The target is a helix-turn-helix type 11 domain-containing protein from the Bacteroidota/Chlorobiota group, with the sequence: MNFIERKKRLDYLLEMIEKGQCISTNQLADKFNCSTRTIERMVNELRNEGINVKYCSTSKKYRITSSK

The starting design is a 77-residue minibinder, with the sequence: SRRERFEALRALLRREAREFFERIVDRLSEDAVLLLIVLYIQSAVQEAREQGFSERETREIARDLRDLFRELLEAAQ

Backbone model:
């Protein structure tokens, strides 16, 4: 994936957030062109670096909680 | 005032975003960096909503953080 395609993907996802839409795990997998398992693996990369990423099973979304 | 709380939240989110990005970007895969950015902005918007800010204000925060991350990604090229 090249820089231009990465920026387009980022812009799309952020536009959805700006419109008050929340990004589900399925939308992430679709936009990243990967499986939900791959999304989970990337979330684990974030957690390994100390980022507090929580998953809400009701909304099916990830959330980063701020500091502790 | 409400405006002061909004500006304080925005400043905090910008500082935290820059610190996260600069500290760990070299340790993550490219797709994980994009995921970090998306999740951070989504979470920041949700935080602003929980603090009672309007939808216009939450969209302003999202755009501000988007522009910041775009700058950080370009500088990392």
């Amino acid at each position: 994936m090249n820089f231009i395609e990465r920026k387009k993907r980022l812009d799309y996802l952020l536009e959805m957030i700006e419109k008050g839409q929340c990004i589900s795990t399925n939308q992430l997998a679709d936009k990243f062109n990967c499986s939900t398992r791959t999304i989970e693996r990337m979330v684990n990369e974030l957690r390994n670096e100390g980022i507090n990423v929580k998953y809400c099973s009701t909304s099916k979304k990830y959330r980063i909680t701020s500091s502790k | 005032s409400r405006r002061e709380r909004f500006e304080a939240l925005r400043a905090l989110l910008r500082r935290e975003a820059r610190e996260f990005f600069e500290r760990i970007v070299d340790r993550l895969s490219e797709d994980a960096v994009l995921l970090l950015i998306v999740l951070y902005i989504q979470s920041a918007v949700q935080e602003a909503r929980e603090q009672g800010f309007s939808e216009r204000e939450t969209r302003e925060i999202a755009r501000d953080l988007r522009d910041l991350f775009r700058e950080l990604l370009e500088a990392a090229q």

The site combines hydrophobic target residues from helices (Leu10, Leu13, Leu14, Ile17, Phe32, Leu46), a loop (Ile51) and a strand (Tyr62, Ile64) with charged ones such as Arg6, Asp11, Glu18, Glu49 and Arg63. The binder meets it mainly through helix 2, supported by helices 1 and 3. Binding has not been measured, and all structures and outcomes described here are computed predictions. Each trial edits the best design so far, called the baseline, and is compared with it.

The first trial is p.Leu34Ile/p.Gln42Asn, after which predicted binding to the target is greatly reduced. In helix 2 of the baseline, Leu34 rests against target Met1, Arg6 and Phe32, while Gln42 hydrogen-bonds to the backbone of target Ile23 and Tyr62. The variant cannot be placed reliably on the target. Asparagine may be too short to reach that backbone, or β-branched isoleucine may fit poorly, but the effects cannot be separated.

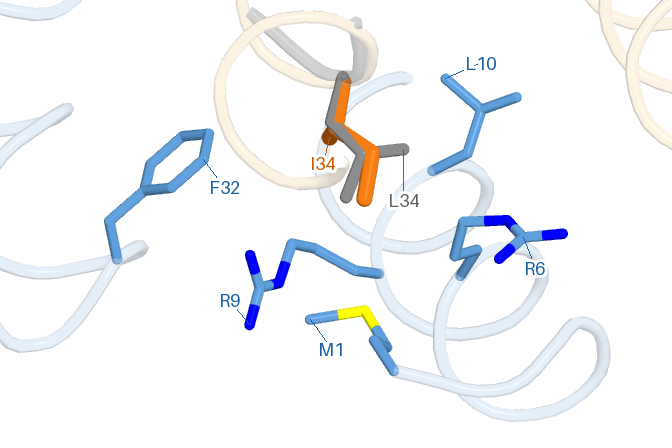
The edit p.Leu34Ile near target Met1, Arg6 and Phe32, with the old side chain in gray, the new one in orange and target residues in blue. Dashes in these pictures mark polar contacts in a single prediction; a bond that most other predictions lack is treated as absent in the text.

Against the target, the p.Ile24Trp/p.Arg70Tyr form is predicted to perform worse than the baseline. In helix 1, tryptophan touches the same target residues as isoleucine, Glu49 and Ile51. In helix 3, tyrosine replaces a salt bridge to target Asp11 with hydrogen bonds and leans on target Lys7 and Leu10. The new contacts may not repay the lost charge pairing, although the bulk of tryptophan could equally be responsible.

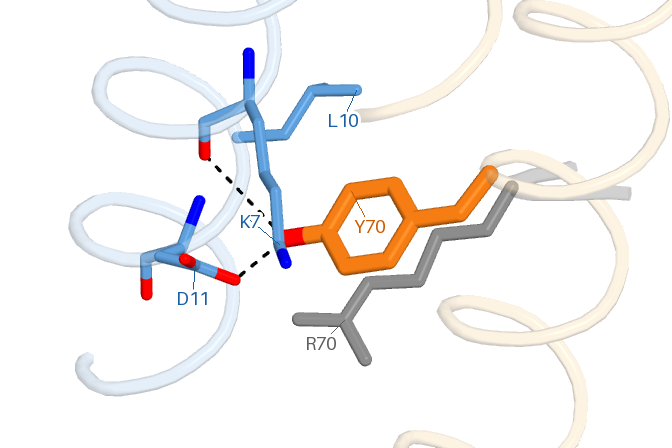
The edit p.Arg70Tyr beside target Lys7, Leu10 and Asp11.

With p.Ile24Val in place, the binder is predicted to outperform the baseline, and the edit is carried forward. The smaller side chain keeps its contact with target Glu49 but gives up target Ile51, while binder Tyr40 comes to rest on target Ile64. Trimming this helix 1 position may let neighbouring side chains settle more closely onto the site.

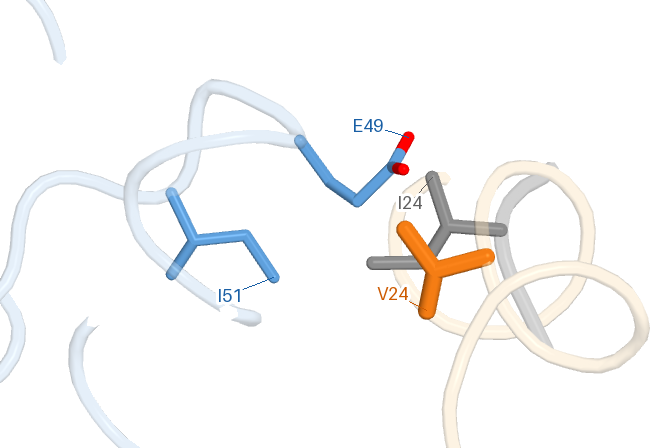
The edit p.Ile24Val beside target Glu49 and Ile51.

Introducing p.Phe20Tyr/p.Val38Ile increases the binder's predicted affinity, and both edits join the baseline. In helix 1, Tyr20 lies against target Ile51, which phenylalanine only grazes. In helix 2, Ile38 keeps valine's contact with target Leu13 and adds Leu14. Binder Arg23 also gains a hydrogen bond to the backbone of target Gly50, while binder Ser29 loses its bonds to target Glu45. Fuller hydrophobic packing plausibly explains the gain, though neither edit can be credited alone.

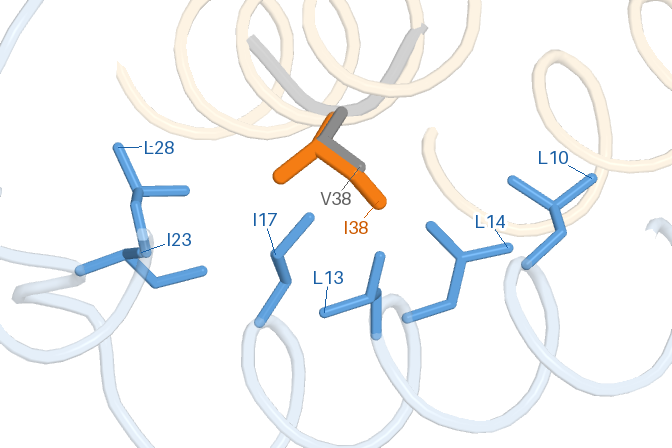
The edit p.Val38Ile among target Leu10, Leu13, Leu14 and Ile17.

After p.Glu30Ile/p.Glu74Arg, computed binding is essentially unchanged, and the baseline stands. At the start of helix 2, isoleucine still touches target Arg6 but cannot form glutamate's salt bridge, and in helix 3, Arg74 loses the contact with target Phe3. Binder Asp31 switches its salt bridge from target Arg9 to Arg6, which may compensate for the missing glutamate.

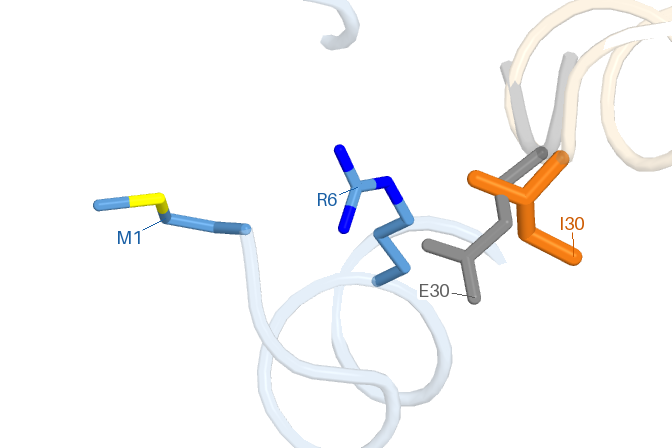
The edit p.Glu30Ile beside target Met1 and Arg6.

The p.Val24Met/p.Ile38Asp form is predicted to perform far worse against the target than the baseline. Before the edits, binder Val24 touches target Glu49 and binder Ile38 sits against target Leu13 and Leu14; afterwards, no dependable binding arrangement emerges. Burying a carboxylate among leucines strips it of water without supplying a polar partner. Asp38 is therefore the likelier cause, although the longer Met24 may contribute.

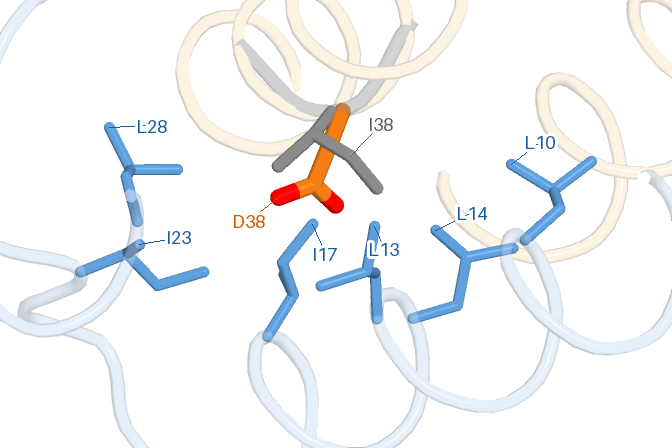
The edit p.Ile38Asp, laid onto the baseline pose, among target Leu10, Leu13, Leu14 and Ile17.

With p.Leu34Gln/p.Ser43Val in place, the binder falls far below the baseline in predicted binding, and its position on the target becomes uncertain. In the baseline, binder Leu34 lies against target Arg9 and Phe32, and binder Ser43 both touches target Ile64 and hydrogen-bonds to its backbone. Glutamine brings a polar amide to a largely nonpolar contact, while valine removes the hydroxyl and adds bulk. Either could unseat helix 2.

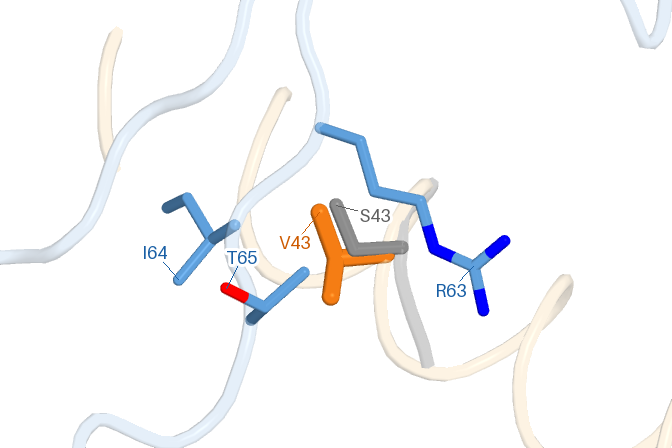
The edit p.Ser43Val, laid onto the baseline pose, beside target Arg63, Ile64 and Thr65.

Introducing p.Leu36Glu sharply decreases the binder's predicted affinity. Leu36, in helix 2, ordinarily covers target Leu46 and Ile51, and the variant yields no trustworthy model of the complex. Here the loss belongs to a single edit. The probable reason is that these aliphatic side chains offer a charged group nothing in exchange for the water it sheds.

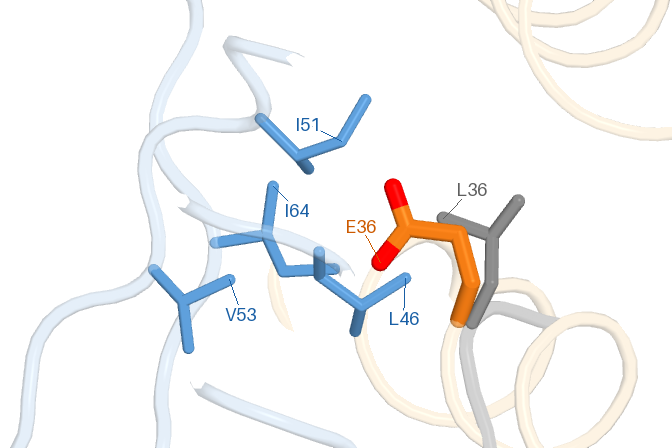
The edit p.Leu36Glu near target Leu46, Ile51, Val53 and Ile64.

Binding after p.Glu30Trp/p.Ser43Ile is predicted to be greatly reduced, with no well-defined placement on the target. The edits remove the carboxylate that pairs with target Arg6 and the hydroxyl that bonds to the backbone of target Ile64. Since an earlier variant tolerates the loss of binder Glu30, suspicion falls on position 43, where a β-branched side chain may crowd the target strand. An effect of the large tryptophan cannot be excluded.

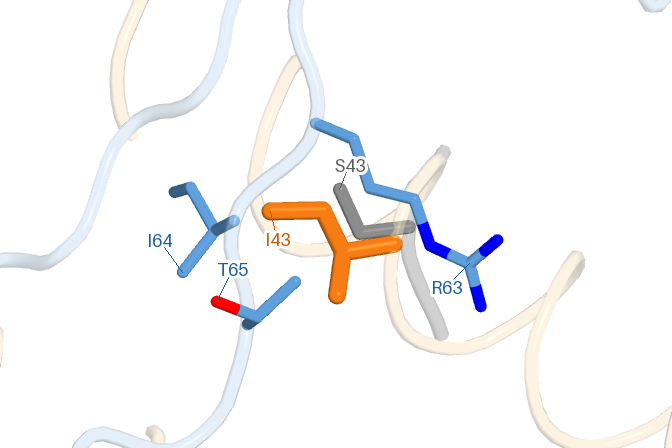
The edit p.Ser43Ile, laid onto the baseline pose, beside target Arg63, Ile64 and Thr65.

Against the target, the p.Leu28Phe/p.Leu39Lys form is expected to perform far worse than the baseline. Binder Leu28, in the loop before helix 2, normally contacts target Glu45, Leu46 and Glu49, and binder Leu39 lies on target Tyr62 and Ile64. The variant's contacts cannot be assigned with confidence. Lysine would put a charge on a hydrophobic stretch of strand, and phenylalanine may be too large for the loop position.

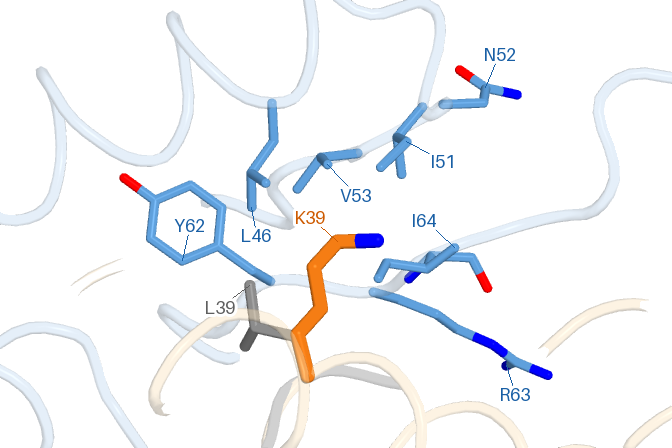
The edit p.Leu39Lys, laid onto the baseline pose, near target Leu46, Val53, Tyr62 and Ile64.

With p.Leu28Val/p.Leu36Asp in place, the modelled binder underperforms the baseline by a wide margin and finds no convincing orientation. Both original leucines touch target Leu46, so the edits probably weaken the same patch. Aspartate repeats the charge that glutamate brings to binder position 36 and may be enough to explain the result, though the shorter valine could add to it.

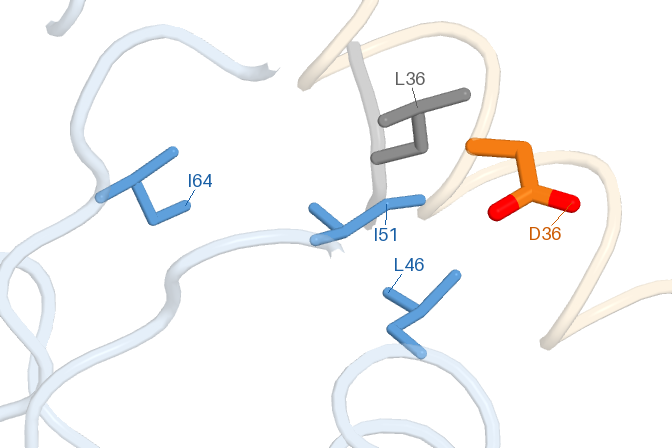
The edit p.Leu36Asp near target Leu46, Ile51 and Ile64.

Introducing p.Glu30Met/p.Arg49Ala leaves predicted affinity about the same, and neither edit is kept. Methionine stays against target Arg6 without the salt bridge, and binder position 49, in helix 2, has no persistent target contact as either arginine or alanine. Binder Val45 gains a contact with target Ile17. Together with the isoleucine variant, this suggests that the charge at binder position 30 is dispensable.

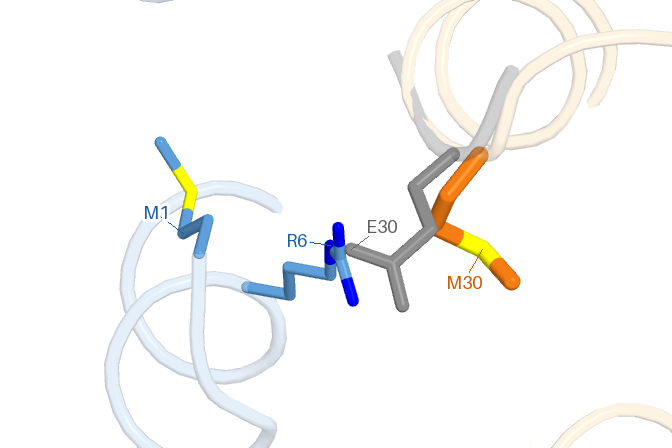
The edit p.Glu30Met beside target Met1 and Arg6.

After p.Gln46Glu/p.Asp67Glu, predicted binding is improved, and the pair is carried forward. In helix 2, Gln46 merely touches target Arg63, whereas the similarly sized glutamate forms salt bridges with target Lys61 and Arg63. This charge complementarity is the most direct explanation. Binder position 67 makes no lasting target contact in either form, but its helix 3 neighbour Arg66 gains a salt bridge to target Asp11, so an indirect contribution remains possible.

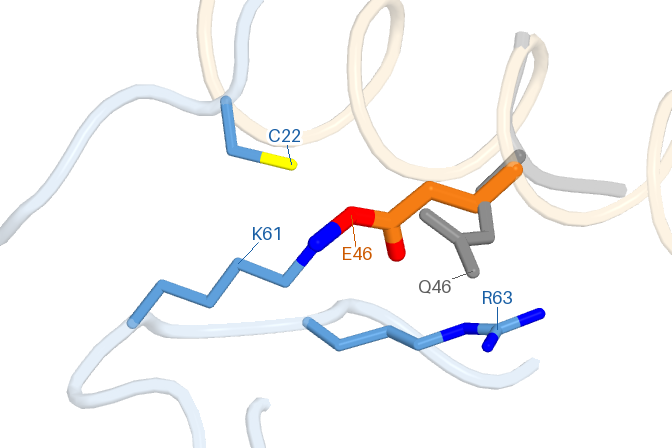
The edit p.Gln46Glu beside target Cys22, Lys61 and Arg63.

The p.Arg27Gln form is predicted to perform on a par with the baseline and is not retained. Arg27, in the loop after binder helix 1, forms a salt bridge with target Glu49, which glutamine scarcely reaches. Elsewhere, the binder's own Arg63 gains a salt bridge to target Glu18. Either this offsets the loss, or the original pairing contributes little.

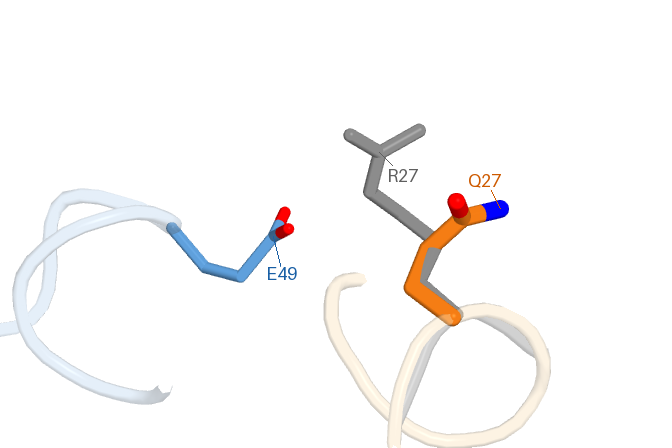
The edit p.Arg27Gln beside target Glu49.

With p.Leu36Phe/p.Arg66Gly in place, the binder is predicted to underperform the baseline. Phenylalanine preserves the contacts with target Leu46 and Ile51 and adds Ile64, so the complex appears to accommodate it more readily than an acid. Glycine forfeits arginine's salt bridges to target Asp11 and Glu18 and most of its contact with target Leu14, and may also destabilise helix 3. These losses could explain the decline, although the aromatic ring may carry its own cost.

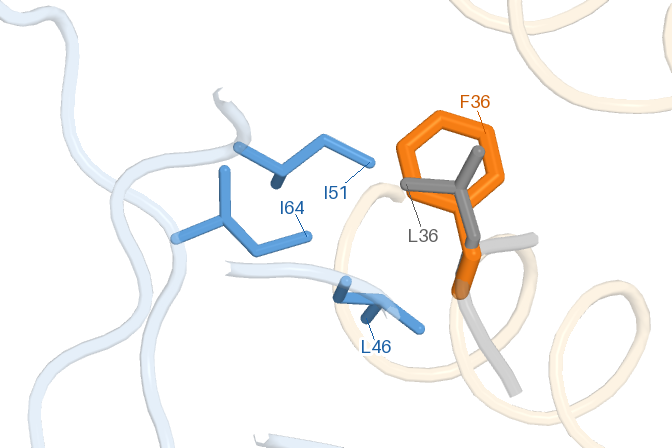
The edit p.Leu36Phe near target Leu46, Ile51 and Ile64.

Introducing p.Arg59Gln/p.Arg66Tyr into helix 3 decreases computed affinity. Tyrosine lies against target Leu10, Asp11 and Leu14 and hydrogen-bonds to that aspartate, but the salt bridges to target Asp11 and Glu18 disappear. Binder Gln59 also largely withdraws from target Glu18. As with the glycine variant, the result suggests that this acidic face prefers a positive partner, though neither trial isolates binder position 66.

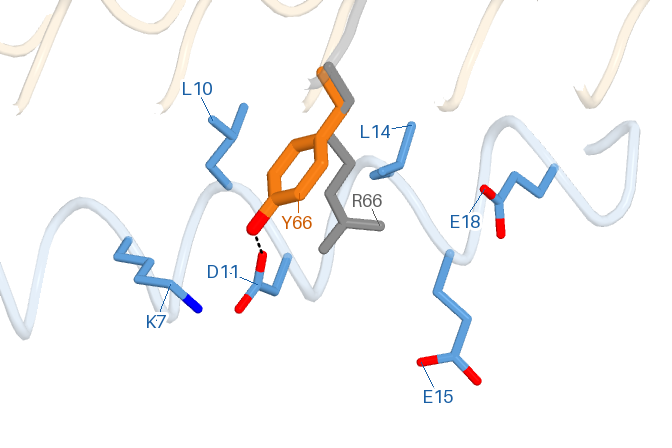
The edit p.Arg66Tyr near target Leu10, Asp11, Leu14 and Glu18.

Binding to the target after p.Ile38Trp/p.Glu47Asp is predicted to be greatly reduced. Binder Asp47 retains glutamate's salt bridge to target Arg63. Tryptophan keeps target Leu13, but exchanges isoleucine's contacts with target Leu10 and Leu14 for target Ile17, Ile23, Leu28 and Phe32. The contacts alone do not explain so large a loss; the indole may strain the fit, or the shorter aspartate may pair less favourably.

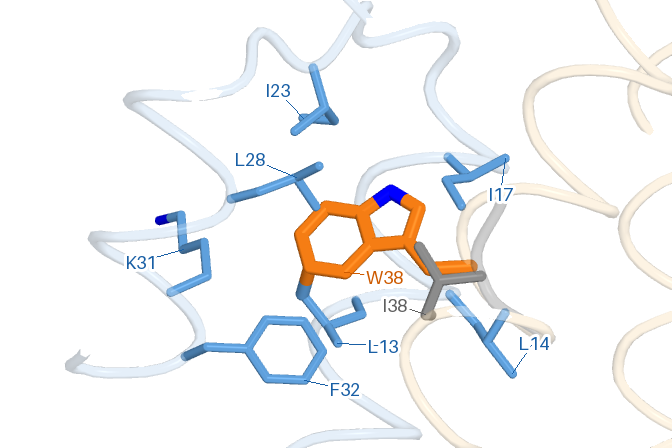
The edit p.Ile38Trp among target Leu13, Ile17, Ile23, Leu28 and Phe32.

The best design overall carries p.Phe20Tyr/p.Ile24Val/p.Val38Ile/p.Gln46Glu/p.Asp67Glu and is predicted to bind far better than the starting design. Its sequence is: SRRERFEALRALLRREAREYFERVVDRLSEDAVLLLIILYIQSAVEEAREQGFSERETREIARDLRELFRELLEAAQ

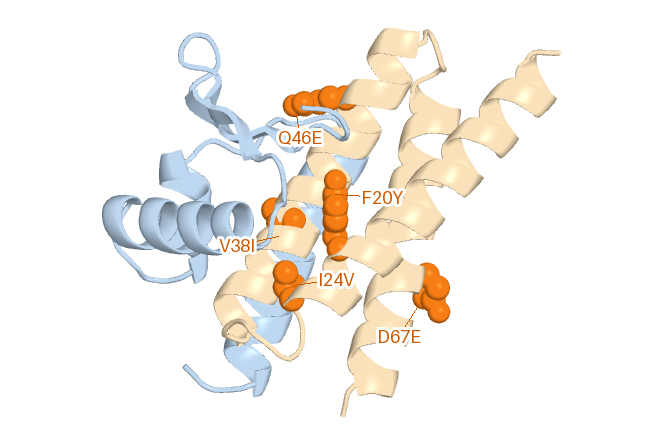
The whole final complex, with the target in pale blue, the binder in pale orange and side chains that differ from the start as orange spheres.

For this target, the predictions favour a binder whose helix 2 presents a hydrophobic face of moderately sized side chains: leucines at 34, 35, 36 and 39, and isoleucine at 38 against target Leu10, Leu13 and Leu14. Alongside these, binder Gln42 and Ser43 supply hydrogen bonds to the target backbone. In helix 1, the favoured combination is tyrosine at 20, against target Ile51, and a compact valine at 24. Around this core, the predictions favour complementary charge, with acids at binder positions 46, 47 and 50 facing the basic patch of target Lys61 and Arg63, and arginine at 66 spanning target Asp11 and Glu18. Binder positions 27, 30, 49 and 74 appear more permissive.

The clearest thing to avoid is charge within the hydrophobic face, shown directly for glutamate at binder position 36 and suggested at 38 and 39. On the less specific evidence of paired edits, the predictions also disfavour tryptophan at 24 or 38, replacing Leu34, shortening Gln42, putting a branched hydrophobic residue in place of Ser43, and removing the positive charge at 66.